# Mutating an antibody Fv against a YopX domain-containing protein

The target is a YopX protein domain-containing protein from unclassified Caudoviricetes.

Target sequence: MKAEIIKNYEGQNVKISYWGNWEELVNRGDYSEWVETAGFVTIEGKVFIHEGNAMILQETGEINQFLDGNTKIKLEVL

Starting heavy (HC) and light (LC) chain variable domains, each numbered sequentially: VH: EVQLQQFGAELVKPGASVKISCKASGYTSTNNTMDWVKQSHGKSLEWIGDIDTGIGYAVYNQKFKGKATLTVDKSSSTAYMELRSLTSEDTAIYYCAREDGFDMGHWGQGTSVTVSS VL: DIVMTQSPSSLSVSAGEKVTMSCKSSQSFSSDKGKMAPIAWYQQKPGQPPKLLISGDFTRASGVPDRFTGSGSGTDFTLTISSVQAEDLAVYYCQNIGNDPQTFGAGTKLELK

Predicted structure:
């Protein structure tokens, strides 16, 4: 599945997983360095549409959006 | 462990359709994606599309849109791929594969489709 | 579409030798948090379906010997076999697993001299 499909789940609570890639600051004692990291990221929330874009509202109040509709996802309706 | 059963061969005429099955056992509810992959003799692997076996939503490689149709029968734990309007270019082995994470960790043995003139 | 380019197309080596093969993506994969492309590696022996070797985090799949190592960053990825064995005769494929369509490379065929 890909992120473009999230819009089809408006009003539903979903769990979405995707392959994330980010940098983390690692403390080495005398210095710190940025280290590239990858892994599965999971978010849960309610799908809503804002200005034609699918958004996910988490219970924390954080709002997520996938800017690239081709991002591979896994989606489960809760 | 996930097990995927495919039938080994289909011989079909040009212009016909074929429906290939992939029966799964050992499923978990946390990983519901089935992929379909084409391999022509002596050539690379081509991703056809995937289907969420829980909700039945399919995503297609644009190259195969209109050629392939992916469906699931949840009661029999069987995924299907239908290929329509067959030509010699469709002669290939067709695999189903179940994702583990995002990797295709479990593969069927493949169904050989031969389109005879 | 993201094109996965593998090189070389074939390798011929003696048992016990170290082998490296390359996989390059035509562009960076977009993600919410970075640009590193998730790539999987598969082994296909003659007459068999592909078998997962290396996951996108460079973790070996269950039952894969530790002589197989995946590495890379950005758009450039490498599969290494530290000491080739006779049973490693196969075609090796890399795959984009981060973006649809999930394209495969053309493969690298490993042969023994």
């Amino acid at each position: 599945m890909k992120a473009e499909i999230i819009k089809n789940y408006e009003g539903q609570n979903v769990k979405i997983s995707y392959w994330g890639n980010w940098e983390e600051l690692v403390n080495r004692g005398d210095y710190s360095e940025w280290v590239e990291t990858a892994g599965f990221v999971t978010i849960e929330g309610k799908v809503f549409i804002h200005e034609g874009n699918a958004m996910i509202l988490q219970e924390t109040g954080e709002i997520n959006q996938f800017l690239d509709g081709n991002t591979k996802i896994k989606l489960e309706v809760l | 462990e996930v097990q995927l059963q495919q039938f080994g061969a289909e011989l079909v005429k040009p212009g016909a359709s074929v429906k290939i099955s992939c029966k799964a056992s050992g499923y978990t509810s946390t990983n519901n994606t089935m992929d379909w992959v084409k391999q022509s003799h002596g050539k690379s692997l081509e991703w056809i599309g995937d289907i969420d076996t829980g909700i039945g939503y399919a995503v297609y490689n644009q190259k195969f849109k209109g050629k392939a149709t992916l469906t699931v029968d949840k009661s029999s734990s069987t995924a299907y791929m239908e290929l329509r309007s067959l030509t010699s270019e469709d002669t290939a082995i067709y695999y189903c594969a179940r994702e583990d994470g995002f990797d295709m960790g479990h593969w069927g043995q493949g169904t050989s489709v031969t389109v005879s003139s | 579409d993201i094109v996965m380019t593998q090189s070389p197309s074939s390798l011929s080596v003696s048992a016990g030798e170290k082998v490296t093969m390359s996989c390059k993506s035509s562009q960076s994969f977009s993600s919410d948090k970075g640009k590193m492309a998730p790539i999987a590696w598969y082994q296909q022996k003659p007459g068999q379906p592909p078998k997962l070797l290396i996951s996108g985090d460079f973790t070996r799949a269950s039952g894969v010997p530790d002589r197989f190592t995946g590495s890379g960053s950005g758009t450039d990825f490498t599969l290494t076999i530290s000491s080739v064995q006779a049973e490693d005769l196969a075609v090796y494929y890399c795959q984009n697993i981060g973006n649809d369509p999930q394209t495969f490379g053309a493969g690298t065929k490993l042969e023994l001299k």

All structures and outcomes below are computed from a model, and although plausible, they have not been checked by experiment.

## HC Ile55Gly and LC Ser31Gln

The first variant pairs HC Ile55Gly in CDR-H2 with LC Ser31Gln in CDR-L1 and is predicted to be neutral. Glycine gives up the isoleucine's packing against target Tyr9, while glutamine reaches target Glu36 from a position that had no steady contact. HC Tyr57 also gains packing on target Asn8. The changes may offset each other, or each may matter little. The starting sequence remains the working design.

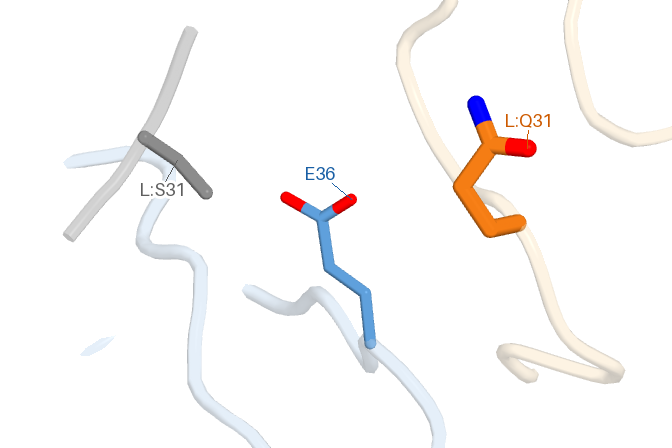
LC Ser31Gln near target Glu36, with the old binder overlaid on the new pose, the old side chain in gray, the new in orange and target residues in blue. Throughout, dashed lines are the polar contacts of just the one model drawn; the description keeps to bonds found in a majority of the models.

## HC Tyr57Val and LC Asp57Ser

Combining HC Tyr57Val with LC Asp57Ser leaves predicted binding about the same. The CDR-H2 tyrosine packs against target Ile5 and hydrogen-bonds to target Asn8, whereas the short valine only grazes target Tyr9. LC position 57, in CDR-L2, makes no steady contact in either form. The tyrosine's contacts with this helical part of the target therefore seem dispensable. Neither mutation is kept.

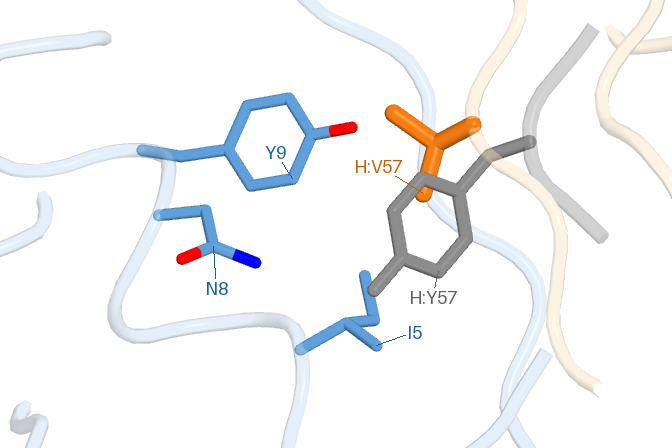
HC Tyr57Val with target Ile5, Asn8 and Tyr9.

## LC Ser30Lys

LC Ser30Lys is predicted to be neutral. The CDR-L1 serine has no lasting contact, and the longer lysine merely brushes target Asn21, Glu36, Thr37 and Ala38. A positive charge near a glutamate might seem attractive, but no steady salt bridge forms. The working design keeps serine.

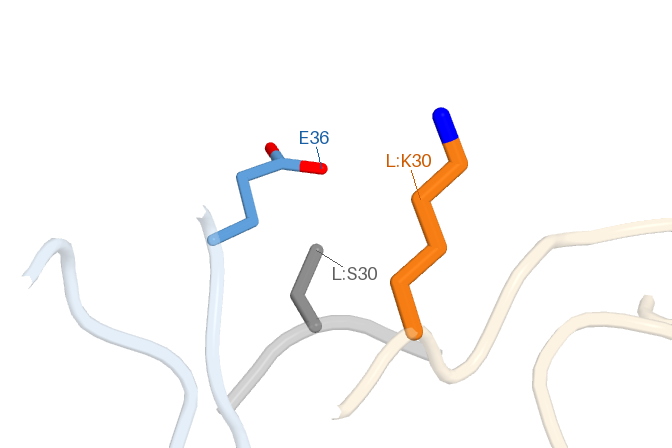
LC Ser30Lys near target Glu36, with the old binder superimposed on the new pose.

## LC Gly98Lys

With LC Gly98Lys in CDR-L3, the variant is a better predicted binder. Glycine contributes a backbone-to-backbone hydrogen bond with target Lys72. Lysine preserves that bond and adds packing against target Trp19, a strand residue. Its methylene groups suit the flat face of an indole ring, so the gain probably comes from covering the tryptophan without disturbing the backbone pairing. This variant becomes the working design.

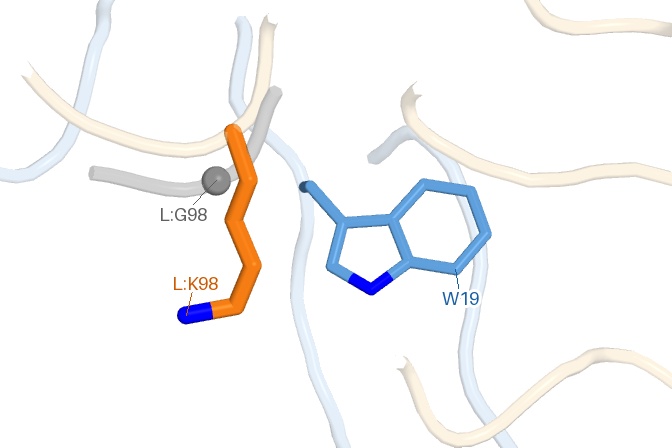
LC Gly98Lys with target Trp19.

## HC Glu99Asp and LC Ala37Lys

Together, HC Glu99Asp and LC Ala37Lys are predicted to be strongly deleterious. In the working design, the CDR-H3 glutamate forms salt bridges with target Lys72 and Lys74, and the CDR-L1 alanine lies lightly against target Trp19 and Phe40. The model cannot place the variant reliably, so its contacts are unknown. Aspartate may be too short to reach the lysines, or the new lysine may crowd the aromatic residues. The two effects cannot be separated, and both mutations are discarded.

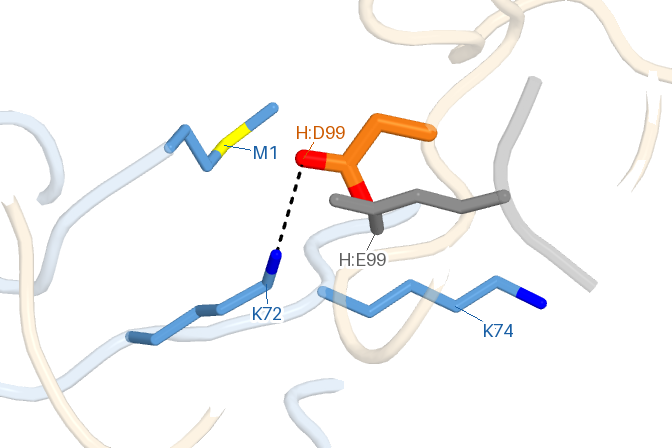
HC Glu99Asp with target Met1, Lys72 and Lys74.

## HC Asp50Trp

HC Asp50Trp gives a much poorer predicted binder. The CDR-H2 aspartate hydrogen-bonds to the backbone of target Met1, while tryptophan packs against target Met1, Lys2 and Ile5. Neighboring HC Asp52 shifts from target Met1 to Ile5 and Tyr9. Meanwhile, target Lys74 loses both its salt bridge with HC Glu99 and its hydrogen bond to the HC Gly101 backbone. The bulky ring probably displaces the target, gaining local packing at the expense of CDR-H3. Aspartate stays.

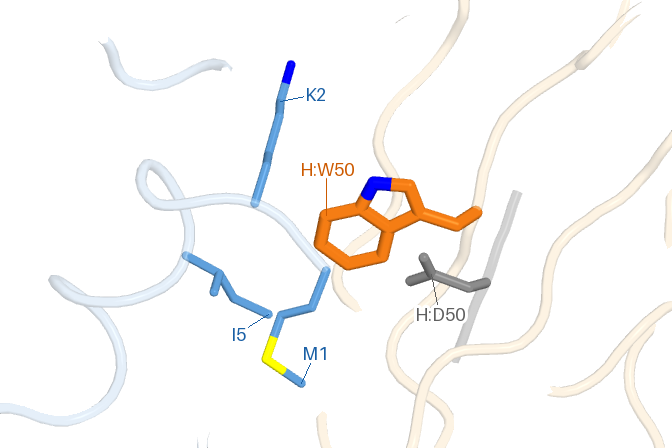
HC Asp50Trp with target Met1, Lys2 and Ile5.

## LC Ser31Gly

Predicted binding is essentially unchanged by LC Ser31Gly. Serine just touches target Ala38, and glycine lies equally loosely against target Thr37 and Ala38. With the earlier glutamine variant, this suggests that the position demands little of its side chain. The mutation is not adopted.

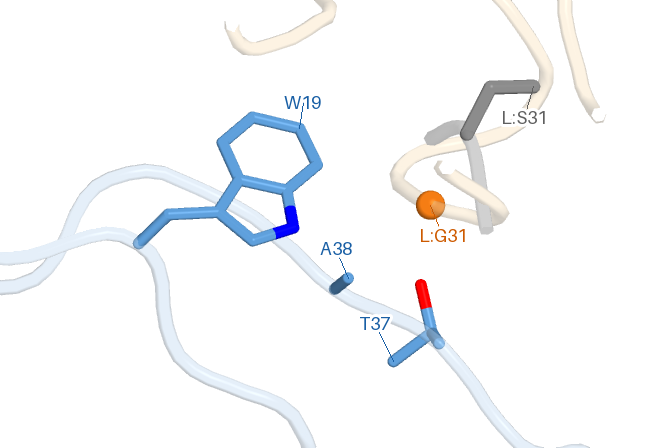
LC Ser31Gly with target Trp19, Thr37 and Ala38.

## LC Lys98Gly and LC Asp100Trp

Two CDR-L3 mutations, LC Lys98Gly and LC Asp100Trp, yield a far poorer predicted binder. The first removes the side chain covering target Trp19. The second replaces an aspartate that packs on target Lys2 and forms a backbone-to-backbone hydrogen bond with target Asn70. No dependable binding geometry emerges. Because the starting design docks with LC Gly98, the reversion alone seems insufficient to explain this, and tryptophan probably fits badly in this setting. The working design is unchanged.

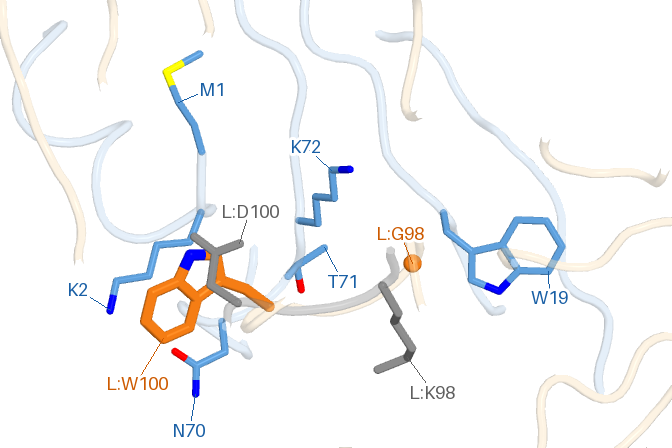
LC Asp100Trp and LC Lys98Gly with target Met1, Lys2, Trp19, Asn70, Thr71 and Lys72.

## HC Gly101Ser and LC Gly56Pro

The pairing of HC Gly101Ser with LC Gly56Pro is predicted to be neutral. In CDR-H3, the glycine's backbone hydrogen bond to target Lys74 gives way to a faint contact. In CDR-L2, proline packs against target Phe40, which glycine only skims. The added nonpolar contact may compensate for the lost bond, although neither mutation is tested alone. Both glycines are retained.

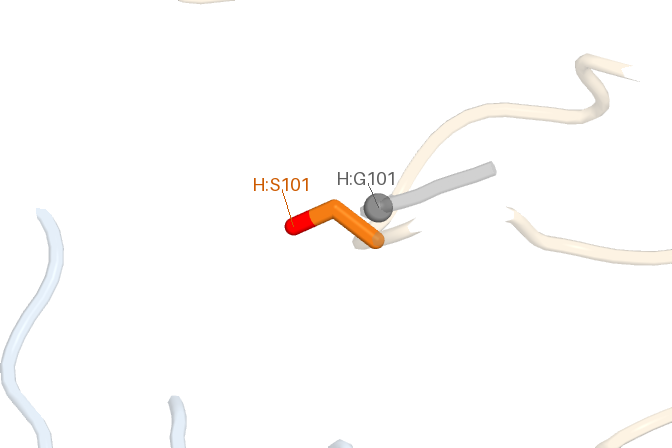
HC Gly101Ser, with no target residue near enough to be drawn.

## HC Thr33Glu and LC Asp100Tyr

Introducing HC Thr33Glu and LC Asp100Tyr together is predicted to be beneficial. The CDR-H1 threonine makes only slight contact with target Met1 and Lys74 in the working design, whereas glutamate hydrogen-bonds to the Met1 backbone. In CDR-L3, tyrosine keeps the aspartate's packing on target Lys2 and its backbone bond with target Asn70. It adds packing on target Met1 and Lys72 and its own hydrogen bond to the Met1 backbone.

HC Asp50 loses its bond to that backbone, but HC Ile55 and Tyr57 now pack on target Met1, and HC Phe102 gains contact with target Trp19. The pair appears to enclose the target's N-terminus more fully, although neither mutation can be credited individually. Both enter the working design.

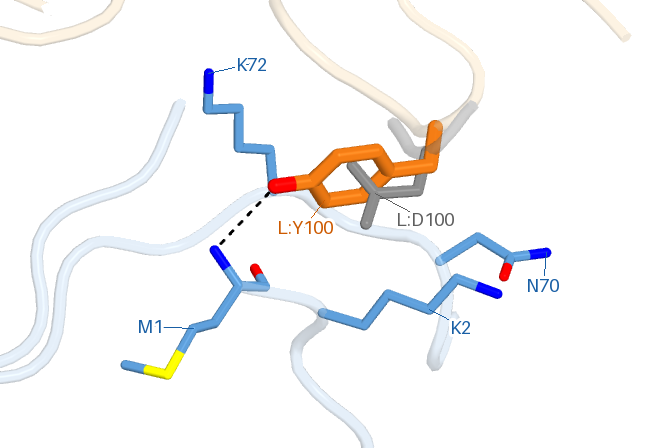
LC Asp100Tyr with target Met1, Lys2, Asn70 and Lys72.

## LC Lys33Asn and LC Asn99Ser

A variant carrying LC Lys33Asn and LC Asn99Ser is neither a better nor a poorer predicted binder. In CDR-L1, position 33 trades a glancing contact with target Glu36 for one with target Thr37. In CDR-L3, the asparagine's hydrogen bond to target Asp68 disappears, and serine rests lightly against target Asn70, Thr71 and Lys72. Packing is also lost between HC Ile55 and target Met1, HC Phe102 and target Trp19, and LC Met36 and target Gly20. These particular contacts seem to contribute little. Neither mutation is carried forward.

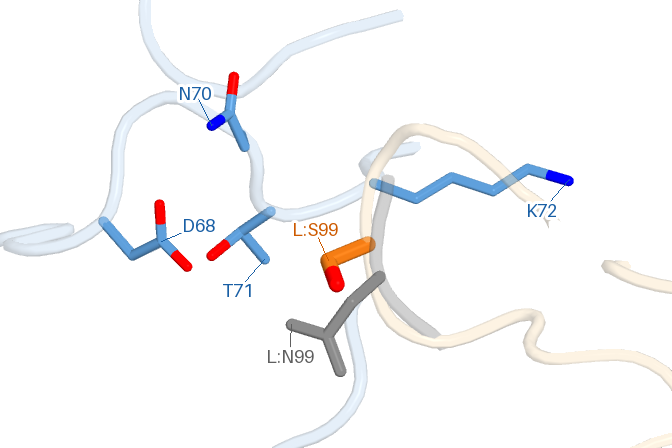
LC Asn99Ser with target Asp68, Asn70, Thr71 and Lys72.

## LC Pro38Arg

LC Pro38Arg is predicted to be highly deleterious. The CDR-L1 proline packs against target Trp19, but arginine finds no steady partner. LC Lys98 also loses its packing on that tryptophan, and LC Met36 loses target Gly20. A new salt bridge between HC Asp50 and target Lys72 does not make up the difference. A compact, nonpolar ring probably supports the fit around target Trp19 in a way that a long, charged side chain cannot. Proline is kept.

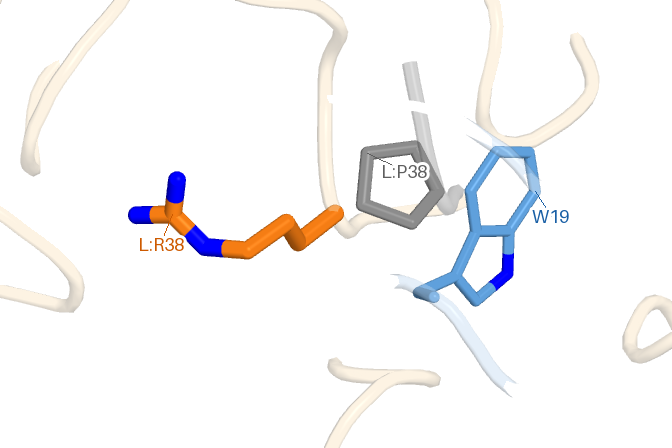
LC Pro38Arg with target Trp19.

## HC Val59Pro and LC Tyr100Trp

HC Val59Pro combined with LC Tyr100Trp makes a poorer predicted binder. In CDR-H2, valine packs on target Lys2, which proline scarcely reaches. Tryptophan packs on target Lys2 and Asn70 and preserves the backbone bond with Asn70, but lacks the tyrosine's hydrogen bond to target Met1 and its packing on Met1 and Lys72. A larger ring without a hydroxyl may suit this site less well, consistent with the earlier LC Trp100 variant, though proline could share the blame. Both mutations are rejected.

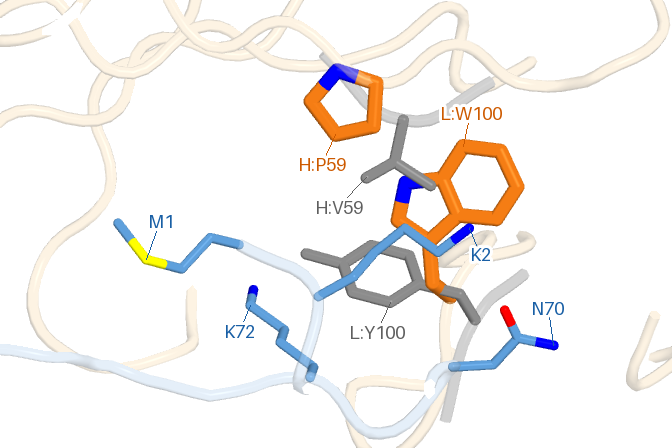
LC Tyr100Trp and HC Val59Pro with target Met1, Lys2, Asn70 and Lys72.

## LC Gly34Gln

The predicted effect of LC Gly34Gln is neutral. The CDR-L1 glycine hardly contacts target Ala38, whereas glutamine packs on target Gly39 and hydrogen-bonds to the backbone of target Phe40. LC Ser31 also engages target Thr37. However, LC Met36 loses target Gly20 and Ala38, and HC Ile55 loses target Met1. The loop seems to exchange one set of contacts for another of similar value, and the working design retains glycine.

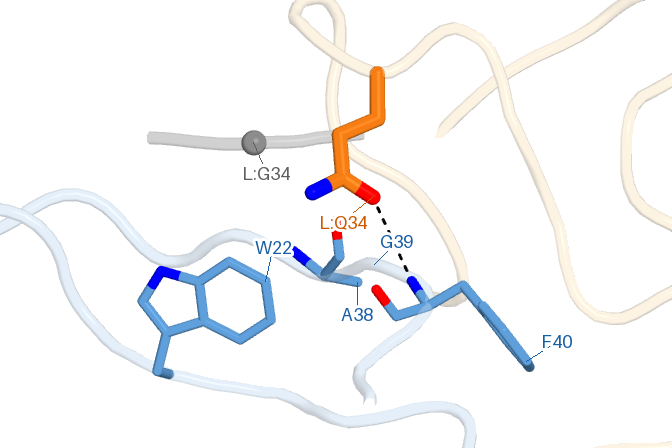
LC Gly34Gln with target Trp22, Ala38, Gly39 and Phe40, the old binder overlaid on the new pose.

## LC Lys33Asn

On its own, LC Lys33Asn is predicted to be neutral. Light contact again moves from target Glu36 to Thr37, and the packing losses at HC Ile55, HC Phe102 and LC Met36 recur. HC Glu33 gains salt bridges with target Lys72 and Lys74, without a net benefit. Comparison with the earlier pair suggests that LC Asn99Ser also has little effect. Lysine remains in place.

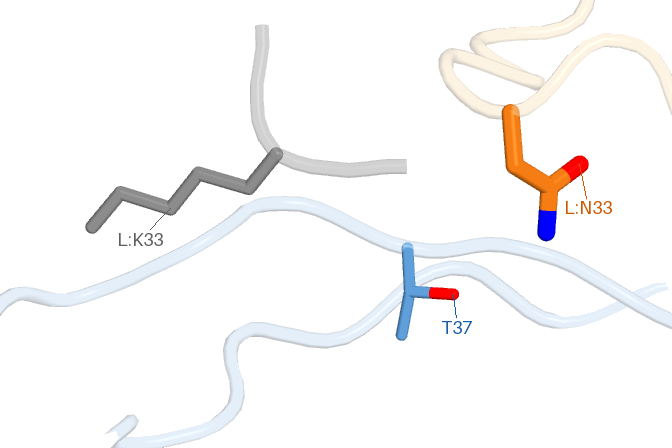
LC Lys33Asn near target Thr37, with the old binder superimposed on the new pose.

## HC Tyr57Trp

HC Tyr57Trp makes no appreciable difference to predicted binding. Tyrosine packs against target Met1, Lys2 and Ile5, while tryptophan retains only Ile5. HC Asp52 loses its packing on target Met1, and LC Ser31 gains some on target Glu36. Since the valine variant is also neutral, this position appears tolerant of side-chain size. The mutation is not kept.

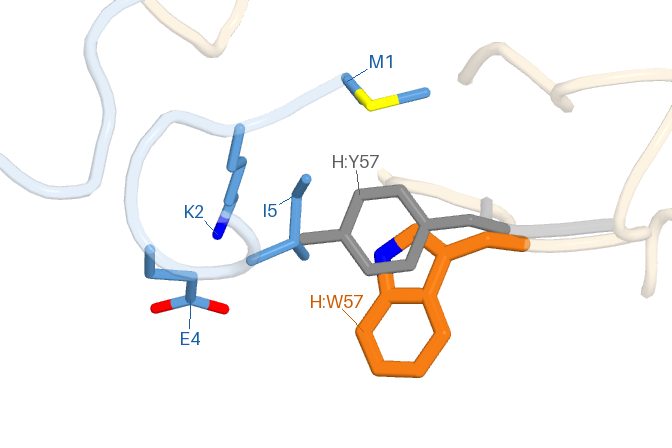
HC Tyr57Trp with target Met1, Lys2, Glu4 and Ile5.

## The final design

The best design carries LC Gly98Lys, HC Thr33Glu and LC Asp100Tyr. It is a far better predicted binder than the starting Fv, with an interface modelled at moderate confidence.

Final sequence: VH: EVQLQQFGAELVKPGASVKISCKASGYTSTNNEMDWVKQSHGKSLEWIGDIDTGIGYAVYNQKFKGKATLTVDKSSSTAYMELRSLTSEDTAIYYCAREDGFDMGHWGQGTSVTVSS VL: DIVMTQSPSSLSVSAGEKVTMSCKSSQSFSSDKGKMAPIAWYQQKPGQPPKLLISGDFTRASGVPDRFTGSGSGTDFTLTISSVQAEDLAVYYCQNIKNYPQTFGAGTKLELK

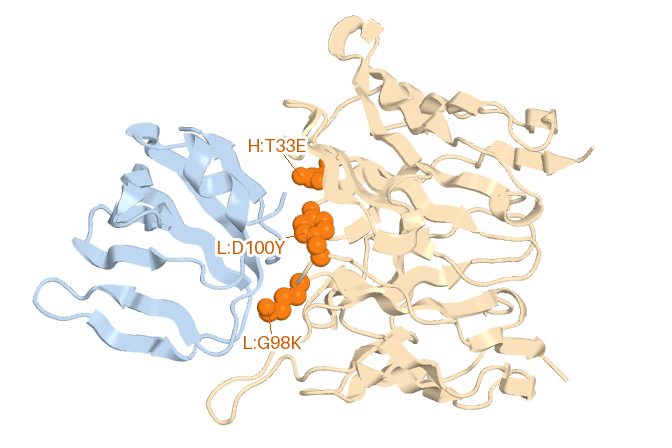
The final complex, with the target in pale blue, the binder in pale orange and side chains that differ from the start as orange spheres.

## What the predictions favor

The predictions favor close packing around target Trp19, with a compact proline at LC 38 and lysine's long side chain at LC 98. At the target's N-terminus, they favor the combination of HC Glu33 and LC Tyr100, both hydrogen-bonded to the Met1 backbone, with HC Val59 against target Lys2.

Target Lys72 and Lys74 are met by the acidic HC Glu99, while the backbones of LC 98 and LC 100 pair with target Lys72 and Asn70. The aromatic HC Phe102 lies across target Ser17 to Trp19, Phe40 and Lys72 to Lys74, though no variant tests its contribution. HC 57, LC 99 and the CDR-L1 positions 30, 31, 33 and 34 tolerate the substitutions tried but offer no predicted gain.

The clearest changes to avoid are tryptophan at HC 50 and arginine at LC 38. Tryptophan at LC 100, proline at HC 59, aspartate at HC 99 and lysine at LC 37 are also suspect, although each appears only alongside another mutation. Overall, the predictions favor side chains that add contact around target Trp19 and Met1 while leaving the Lys72 and Lys74 region engaged.